The target is a DUF5667 domain-containing protein from the Parcubacteria group: MGEEIPNEERMIEQSEVIELLRTRGIDDPEVKEFVLKWTTQQETLATEAGTARASITFNISRSELYLAVGDKDGALQALEDARVQAHQEGEIELYNQIMIKMDEVEEK

The starting design is a 94-residue minibinder: SAKKIIEEAIEEIEERLKKGEFRGFLNFLFTAFQKGYKALKKYPDLLKKWKEKFEEIKKIIGFSSKISQEKVEEILKALKKLKKEFRELLKELQ

Computed backbone of the complex, before any changes:
């Protein structure tokens, strides 16, 4: 896995992390490392963008990783963090998107 | 100052952990990371250390939405070392 991908230079795709979480599980040390690297890359990008929208979008993305491992509470907490910020910043379209997603997660 | 911003960001994490306030902790940790990142933009070597330490903390937490008392203690140890290290590194920048 790491031998074929230059971790320091390559942006890790969210879909790649989710696939690894689903197929190999969170207990796999290489999956743990990919999740960590993906998270750091996304936090860095959001911080460099300097916008509330970037931070909100990151938290929405983080929730999807929790869903991939069946951690409903973790997903809802990440979505709640995103929702509170969207409300505070007047990001109405994102707020609505998050509300729909939270309803979907709770129905599972 | 950068030193003050860094120390306050670390102390806010320490206070939250000590109070047992873990709701939204990962987002709180992200917010603290952003404060230090912005304060350290001019110092690439220090910024690299900031990123590495926050990766260490996230590694302790793992991908869990819950933080055990053992993990709290481990994180507090890491934060104490980080605060001490940055206090020395930033001394010359005042």
């Amino acid at each position: 896995m790491g031998e074929e991908i230059p971790n320091e230079e390559r942006m890790i795709e969210q879909s790649e992390v989710i696939e690894l979480l689903r197929t190999r599980g969170i207990d796999d040390p290489e999956v743990k490392e990919f999740v960590l690297k993906w998270t750091t890359q996304q936090e860095t990008l959001a911080t460099e963008a300097g916008t509330a929208r970037a931070s909100i979008t990151f938290n929405i993305s983080r929730s999807e990783l929790y869903l991939a491992v069946g951690d409903k509470d973790g997903a809802l907490q990440a979505l709640e963090d995103a929702r509170v910020q969207a409300h505070q910043e007047g990001e109405i379209e994102l707020y609505n998107q998050i509300m729909i997603k939270m309803d979907e997660v709770e129905e599972k | 100052s950068a030193k003050k911003i860094i120390e306050e960001a670390i102390e806010e994490i320490e206070e939250r952990l000590k109070k047992g306030e873990f709701r939204g902790f990962l987002n709180f940790l992200f917010t603290a990371f952003q404060k230090g990142y912005k304060a350290l933009k001019k110092y690439p070597d220090l910024l690299k250390k900031w990123k590495e330490k926050f990766e260490e903390i996230k590694k302790i937490i793992g991908f869990s939405s819950k933080i055990s008392q053992e993990k709290v203690e481990e994180i507090l140890k890491a934060l104490k070392k980080l605060k001490k290290e940055f206090r020395e590194l930033l001394k010359e920048l005042q």

The site is mostly helical. It mixes acidic target residues, such as E33, E43, E48 and E80, with threonines and with nonpolar or aromatic side chains, such as I26, V35, L36, F58, L65 and Y66. The binder faces it with helix 2, helix 3 and nearby loops.

All structures and outcomes here are computed predictions, not measurements. Each step mutates the binder and is compared with the template, the best design so far.

## Step 1: F30L+F63L

Q: Could F30L+F63L cost the binder some of its grip?

A: Yes, the predicted grip loosens greatly. On binder helix 2, L30 keeps target E43 and F58 but loses S55. In the binder loop, L63 gives up target V35 while reaching L21 and V69. Leucine may fill these spaces less well than a flat ring, though the two mutations cannot be separated here. The template stays.

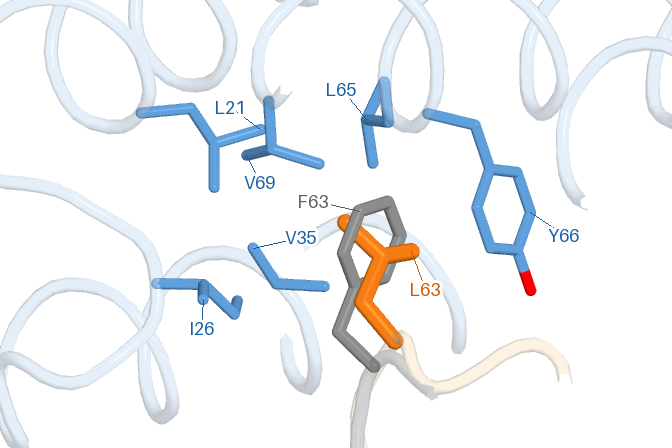
F63L beside target L21, I26, V35, L65 and Y66, with the old side chain gray, the new one orange and target residues blue. Each close-up shows one of several predicted models, with close polar atoms joined by dashes; the discussion ignores those that don't recur across predictions.

## Step 2: Y37R

Q: Is Y37R an upgrade over the template?

A: No, it is a large predicted downgrade. Y37, on binder helix 2, lies against target T44, T47 and E48 and hydrogen-bonds to E48. Arginine might seem suited to that acid, but it cannot be placed reliably in the model. The ring's fit probably matters, and tyrosine stays.

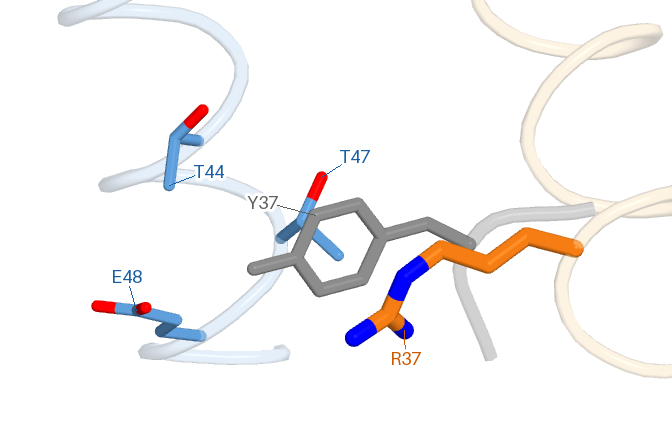
Y37R with target T44, T47 and E48.

## Step 3: F30E

Q: Does the F30E variant bind more tightly or more loosely than the template?

A: Far more loosely, by prediction. Binder F30 rests against target E43, S55 and F58, whereas the glutamate's position is uncertain. Removing the ring and bringing a negative charge toward target E43 could both hurt. The mutation is dropped.

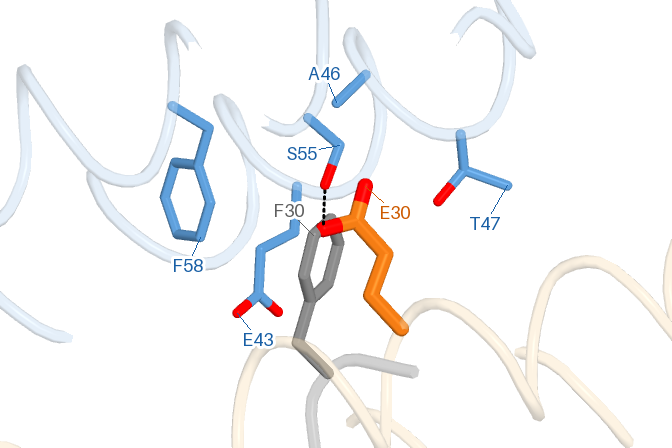
F30E with target E43, S55 and F58.

## Step 4: E55G

Q: Does E55G show enhanced affinity over the template?

A: No, predicted affinity is comparable. E55, on binder helix 3, touches and hydrogen-bonds to target T40, while glycine only grazes target L36. The glutamate apparently adds little, perhaps because water is an equally good partner for it. The template is unchanged.

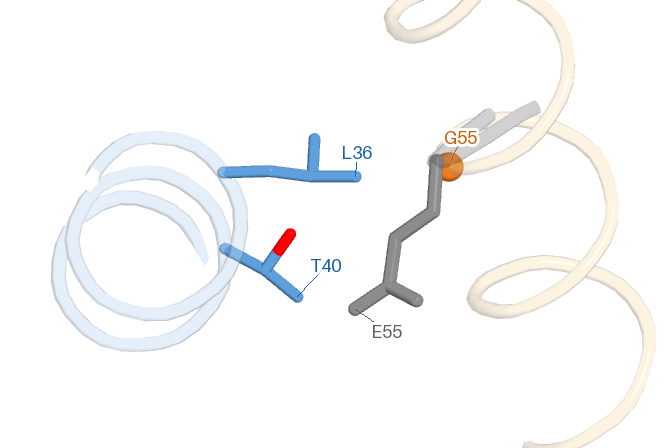
E55G with target L36 and T40.

## Step 5: K38Q+F63A

Q: Would K38Q+F63A tighten or loosen the grip?

A: Loosen it greatly, the model says. On binder helix 2, Q38 trades lysine's contact with target T47 for a hydrogen bond to that residue's backbone. Binder F63 nestles among target I26, V35, L65 and Y66, but alanine reaches only I26. The vacated hydrophobic patch is the likelier cause, though neither mutation is tested alone. Both are dropped.

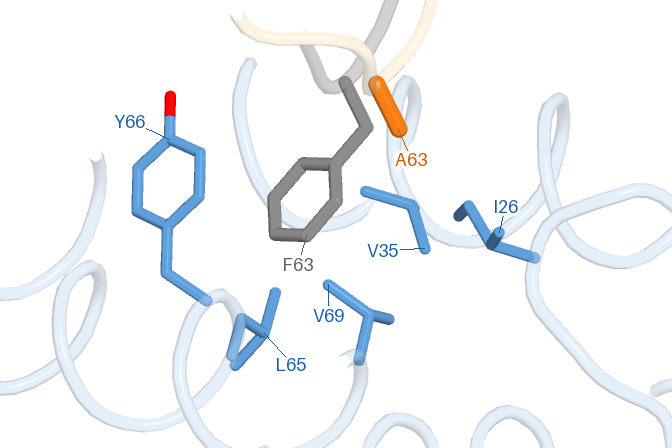
F63A with target I26, V35, L65 and Y66.

## Step 6: E55Y

Q: Pick the word for the E55Y variant's binding: stronger or weaker?

A: Stronger, as predicted binding goes. Binder Y55 gives up the hydrogen bond to target T40 but still touches it, leans on L36 and hydrogen-bonds to E33. Binder K58 also settles against target E43. Tyrosine plausibly suits this spot because its ring covers nonpolar surface while its hydroxyl reaches an acid. E55Y enters the template.

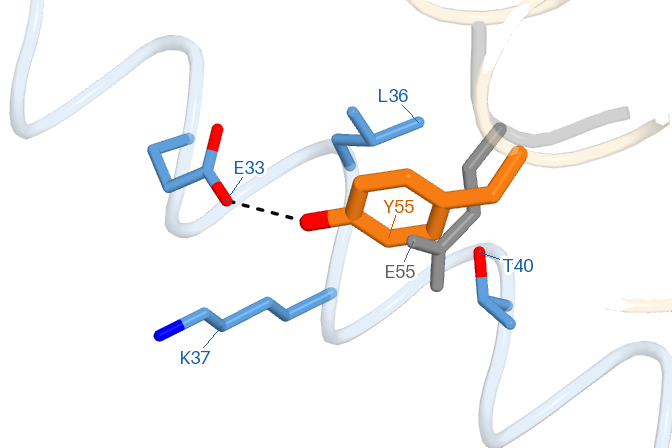
E55Y with target E33, L36, K37 and T40.

## Step 7: Y55R

Q: Could Y55R cost the binder some of its grip?

A: Yes, the modelled grip loosens. Binder R55 forms a salt bridge with target E33 and keeps L36, but loses T40. An exposed charge pair may not repay the loss of the ring's broader fit, so Y55 stays.

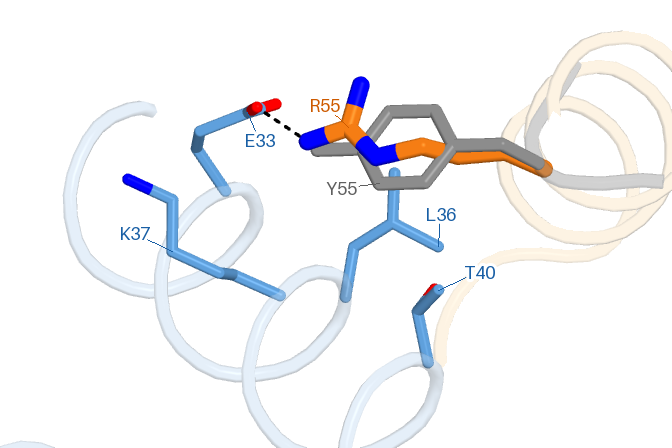
Y55R with target E33, L36, K37 and T40.

## Step 8: F30R+K58R

Q: Is F30R+K58R an upgrade for binding?

A: No, it is a steep computed downgrade. In the template, binder F30 and K58 both meet target E43, with K58 supplying a salt bridge from helix 3. Neither arginine has a trustworthy modelled position, so no new contacts explain the result. Losing the ring is a reasonable suspect, but K58R may contribute. Neither is kept.

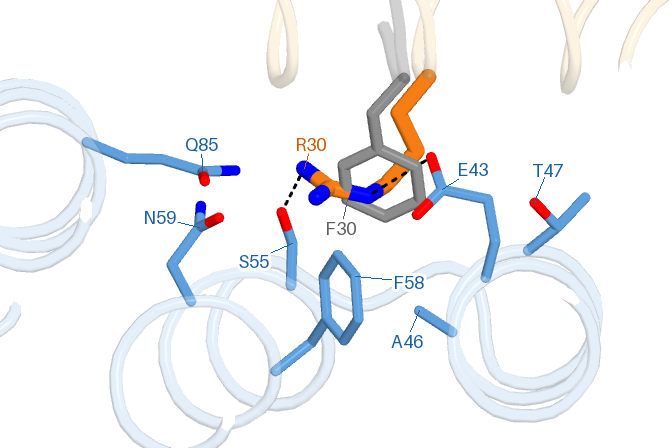
F30R with target E43, S55, F58 and N59.

## Step 9: K58F

Q: Can you tell whether K58F binds more tightly or more loosely than the template?

A: Much more loosely, in the prediction. Binder K58 lies along target L36 and E43 and pairs with the latter's charge; phenylalanine merely brushes L36. Binder F30 also shifts its contacts, and binder Q34 loses its hydrogen bonds to target T47 and S55. The lysine seems to help seat both helices, and it stays.

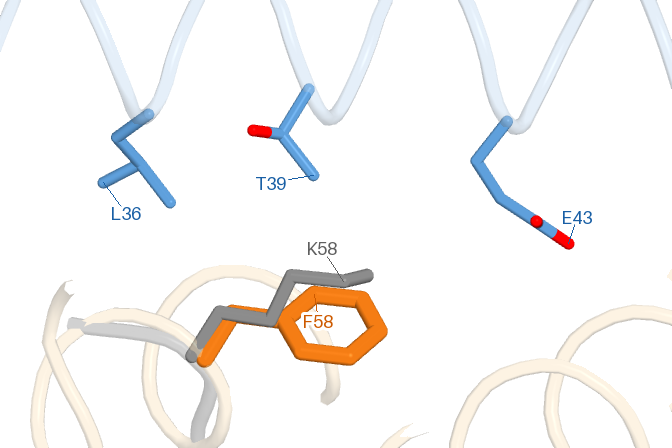
K58F with target L36, T39 and E43.

## Step 10: F22Y+L26H

Q: Does F22Y+L26H show enhanced affinity?

A: Yes, predicted affinity is enhanced. Binder loop position 22 makes no lasting target contact before or after. On helix 2, L26 only skims target R62 and Y66, whereas H26 hydrogen-bonds to Y66. Binder R23 gains a salt bridge to target D73, the backbone of binder G24 bonds to target Q77, and binder S65 meets target Y66.

Histidine may suit this polar edge better, though an indirect effect of F22Y cannot be excluded. Both mutations join E55Y in the template.

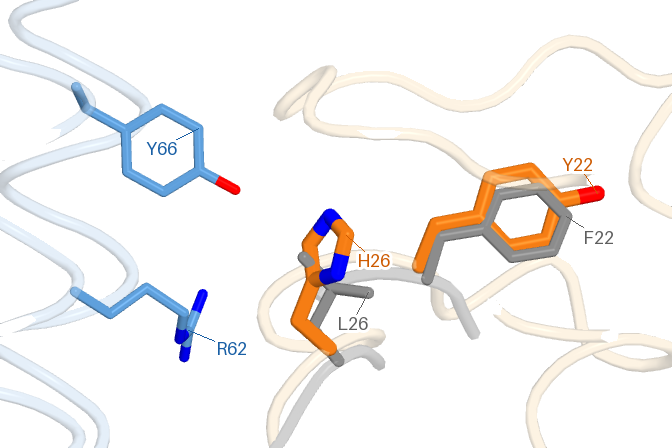
F22Y+L26H with target R62 and Y66.

## Step 11: K59M+F63L

Q: Would K59M+F63L tighten or loosen the grip?

A: Loosen it, by prediction. On binder helix 3, M59 touches target L36 just as lysine does. Binder L63 again gains target L21 and loses V35. The echo of step 1 suggests that phenylalanine fits this patch better, although F63L has a companion both times. The template stands.

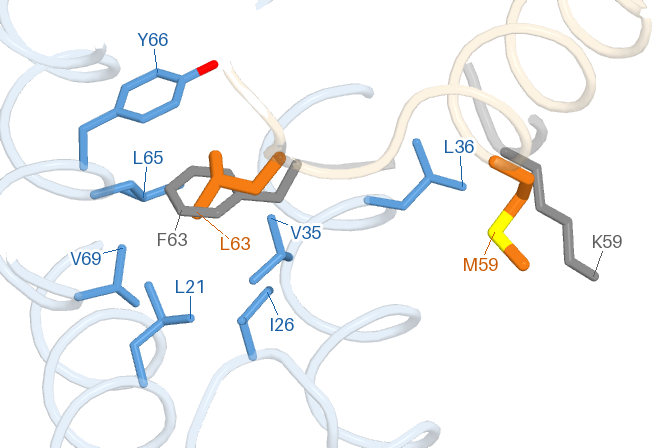
K59M+F63L with target L21, I26, V35, L36, L65 and Y66.

## Step 12: A9T+F33Y

Q: Which word fits binding with A9T+F33Y: stronger or weaker?

A: Neither; it is computed to be about equal. Position 9, on binder helix 1, has no steady contact with the target either way. On helix 2, Y33 keeps target E43 and adds a hydrogen bond to T44, but binder H26 and S65 lose their links to target Y66. Gains and losses may cancel, and the pair is not adopted.

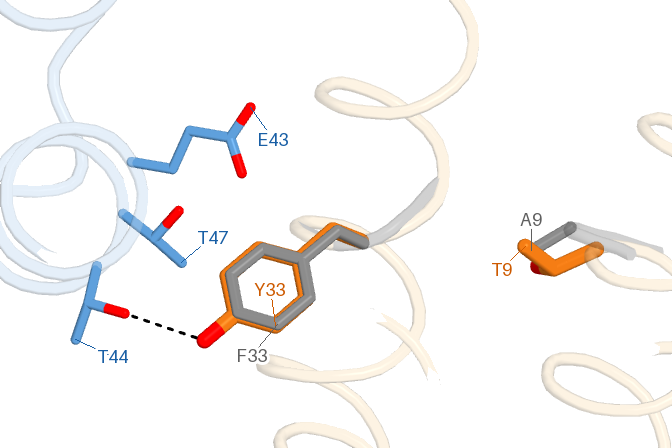
A9T+F33Y with target E43, T44 and T47.

## Step 13: H26L+F30M

Q: Could H26L+F30M cost the binder some grip?

A: Yes, the expected grip loosens. Binder L26 touches target R62 but cannot hydrogen-bond to Y66, and the loop contacts gained in step 10 vanish. Binder M30 keeps target E43 and F58 while losing S55, as leucine does there. Either mutation could be responsible, and both are set aside.

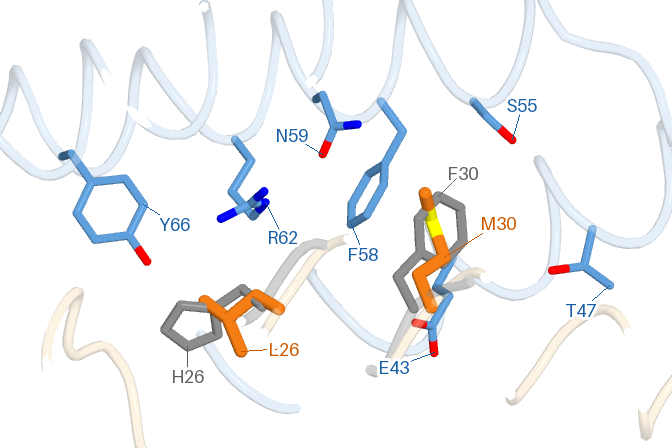
H26L+F30M with target E43, S55, F58, R62 and Y66.

## Step 14: N27G

Q: Is N27G an upgrade over the template?

A: No, it is a predicted sideways move. N27, on binder helix 2, hydrogen-bonds to target N59 and touches D81. Glycine instead bonds to D81 through its backbone, which may make up for the missing side chain. The template keeps asparagine.

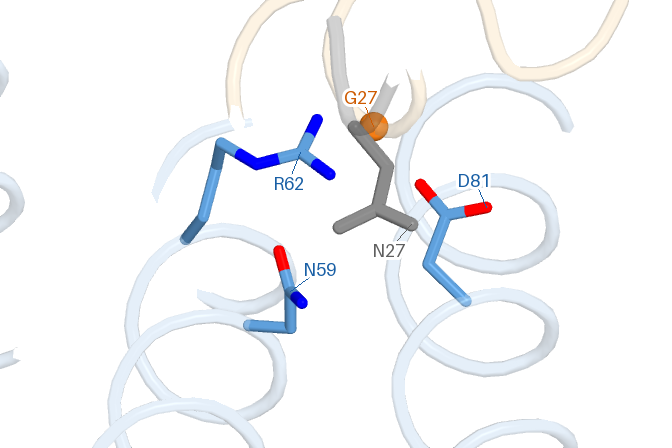
N27G with target N59, R62 and D81.

## Step 15: F30L+F63D

Q: Would you say F30L+F63D binds more tightly or more loosely?

A: Far more loosely, in the model. Binder L30 again loses target S55. Binder D63 finds hydrogen bonds to target T39 and the L36 backbone, but leaves I26 and L65. Polar links from binder R23, G24 and H26 also disappear. A charge probably suits the hydrophobic patch poorly, though F30L may share the blame. The template holds.

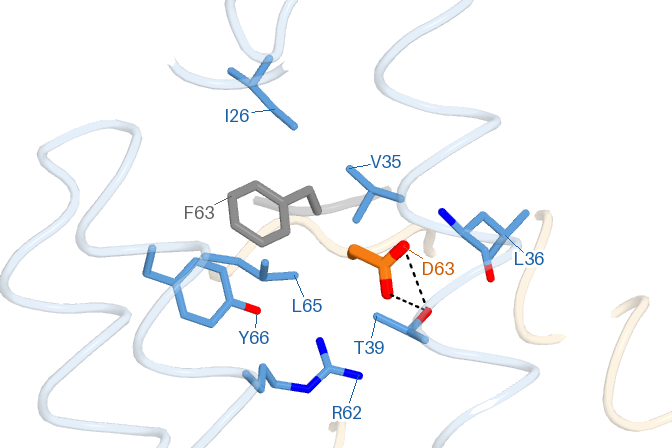
F63D with target I26, V35, L36, T39, L65 and Y66.

## Step 16: R23Q+S65D

Q: Does R23Q+S65D show enhanced affinity?

A: No, computed affinity is comparable. Both positions lie in binder loops. Q23 replaces salt bridges to target D73 and E80 with a hydrogen bond to Q77. Binder D65 touches target G74, but puts a negative charge near D71, serine's former hydrogen-bond partner. These contacts look less favorable and do not explain the even result. Neither mutation is kept.

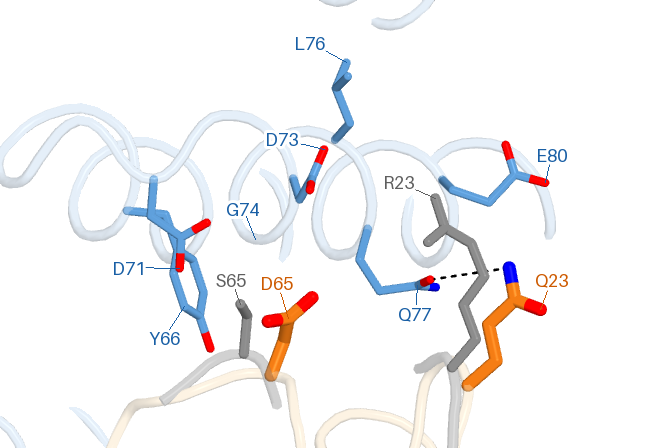
R23Q+S65D with target D71, D73, G74, Q77 and E80.

## Step 17: N27H

Q: Would N27H tighten or loosen the grip?

A: Neither, the prediction suggests. Binder H27 reproduces asparagine's hydrogen bond to target N59 and its contact with D81, while binder G24 loses its backbone bond to target Q77. Taken with N27G, this points to a tolerant position. The template is unchanged.

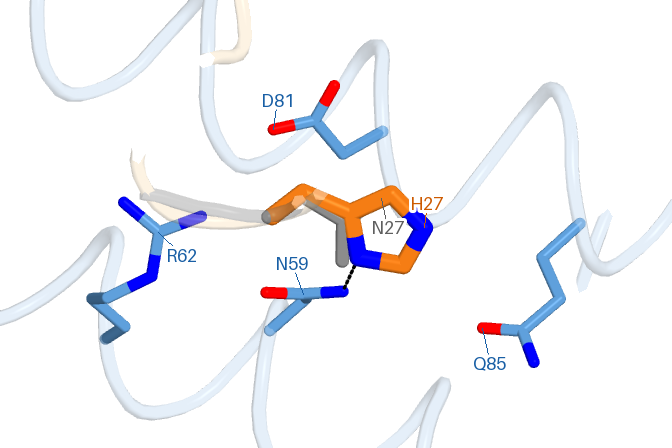
N27H with target N59, R62, D81 and Q85.

## Step 18: K58I+F63M

Q: Pick the word for binding with K58I+F63M: stronger or weaker?

A: Much weaker, by prediction. Binder I58 keeps target L36 but loses T39 and the E43 salt bridge, and binder Y55 loses its bond to target E33. Binder M63 retains all the ring's partners and adds target L21. Together with K58F, this casts suspicion on losing the lysine, without clearing F63M. Both are dropped.

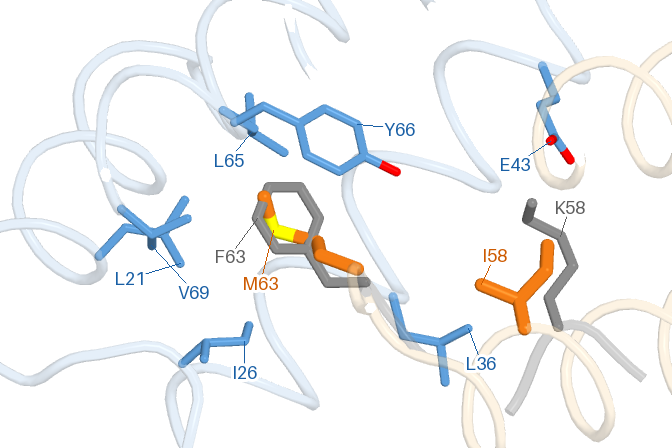
K58I+F63M with target L21, I26, L36, E43, L65 and Y66.

## What the target wants

The best design, from step 10, carries F22Y+L26H+E55Y: SAKKIIEEAIEEIEERLKKGEYRGFHNFLFTAFQKGYKALKKYPDLLKKWKEKFYEIKKIIGFSSKISQEKVEEILKALKKLKKEFRELLKELQ

It is predicted to bind far better than the starting design, and its interface is modelled with confidence.

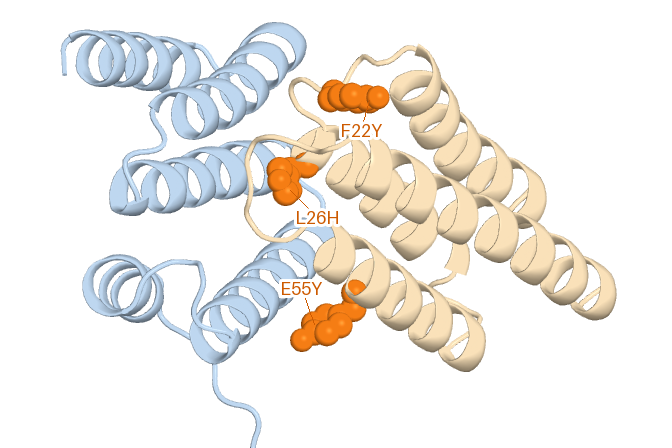
The whole final complex, with the target pale blue, the binder pale orange and side chains that differ from the start as orange spheres.

The predictions favor a binder anchored by F30, Y37 and K58, where single mutations each bring a large loss. That means a ring against target E43, S55 and F58, a tyrosine at target T47 and E48, and a lysine that lies along target L36 while pairing with E43. They also favor phenylalanine at binder position 63, among target I26, V35, L65 and Y66, although that evidence comes entirely from paired mutations.

Predicted gains come from rings that can also hydrogen-bond: binder Y55, which covers target L36 and T40 and reaches E33, and binder H26, which reaches target Y66 and is introduced together with Y22. Binder position 27 tolerates both replacements tried, and A9T+F33Y and R23Q+S65D make little difference.

The predictions argue against shrinking or charging the binder's anchoring rings, and against making position 58 purely hydrophobic. Acidic as this site is, they favor a well-fitted ring over arginine wherever that trade is tried.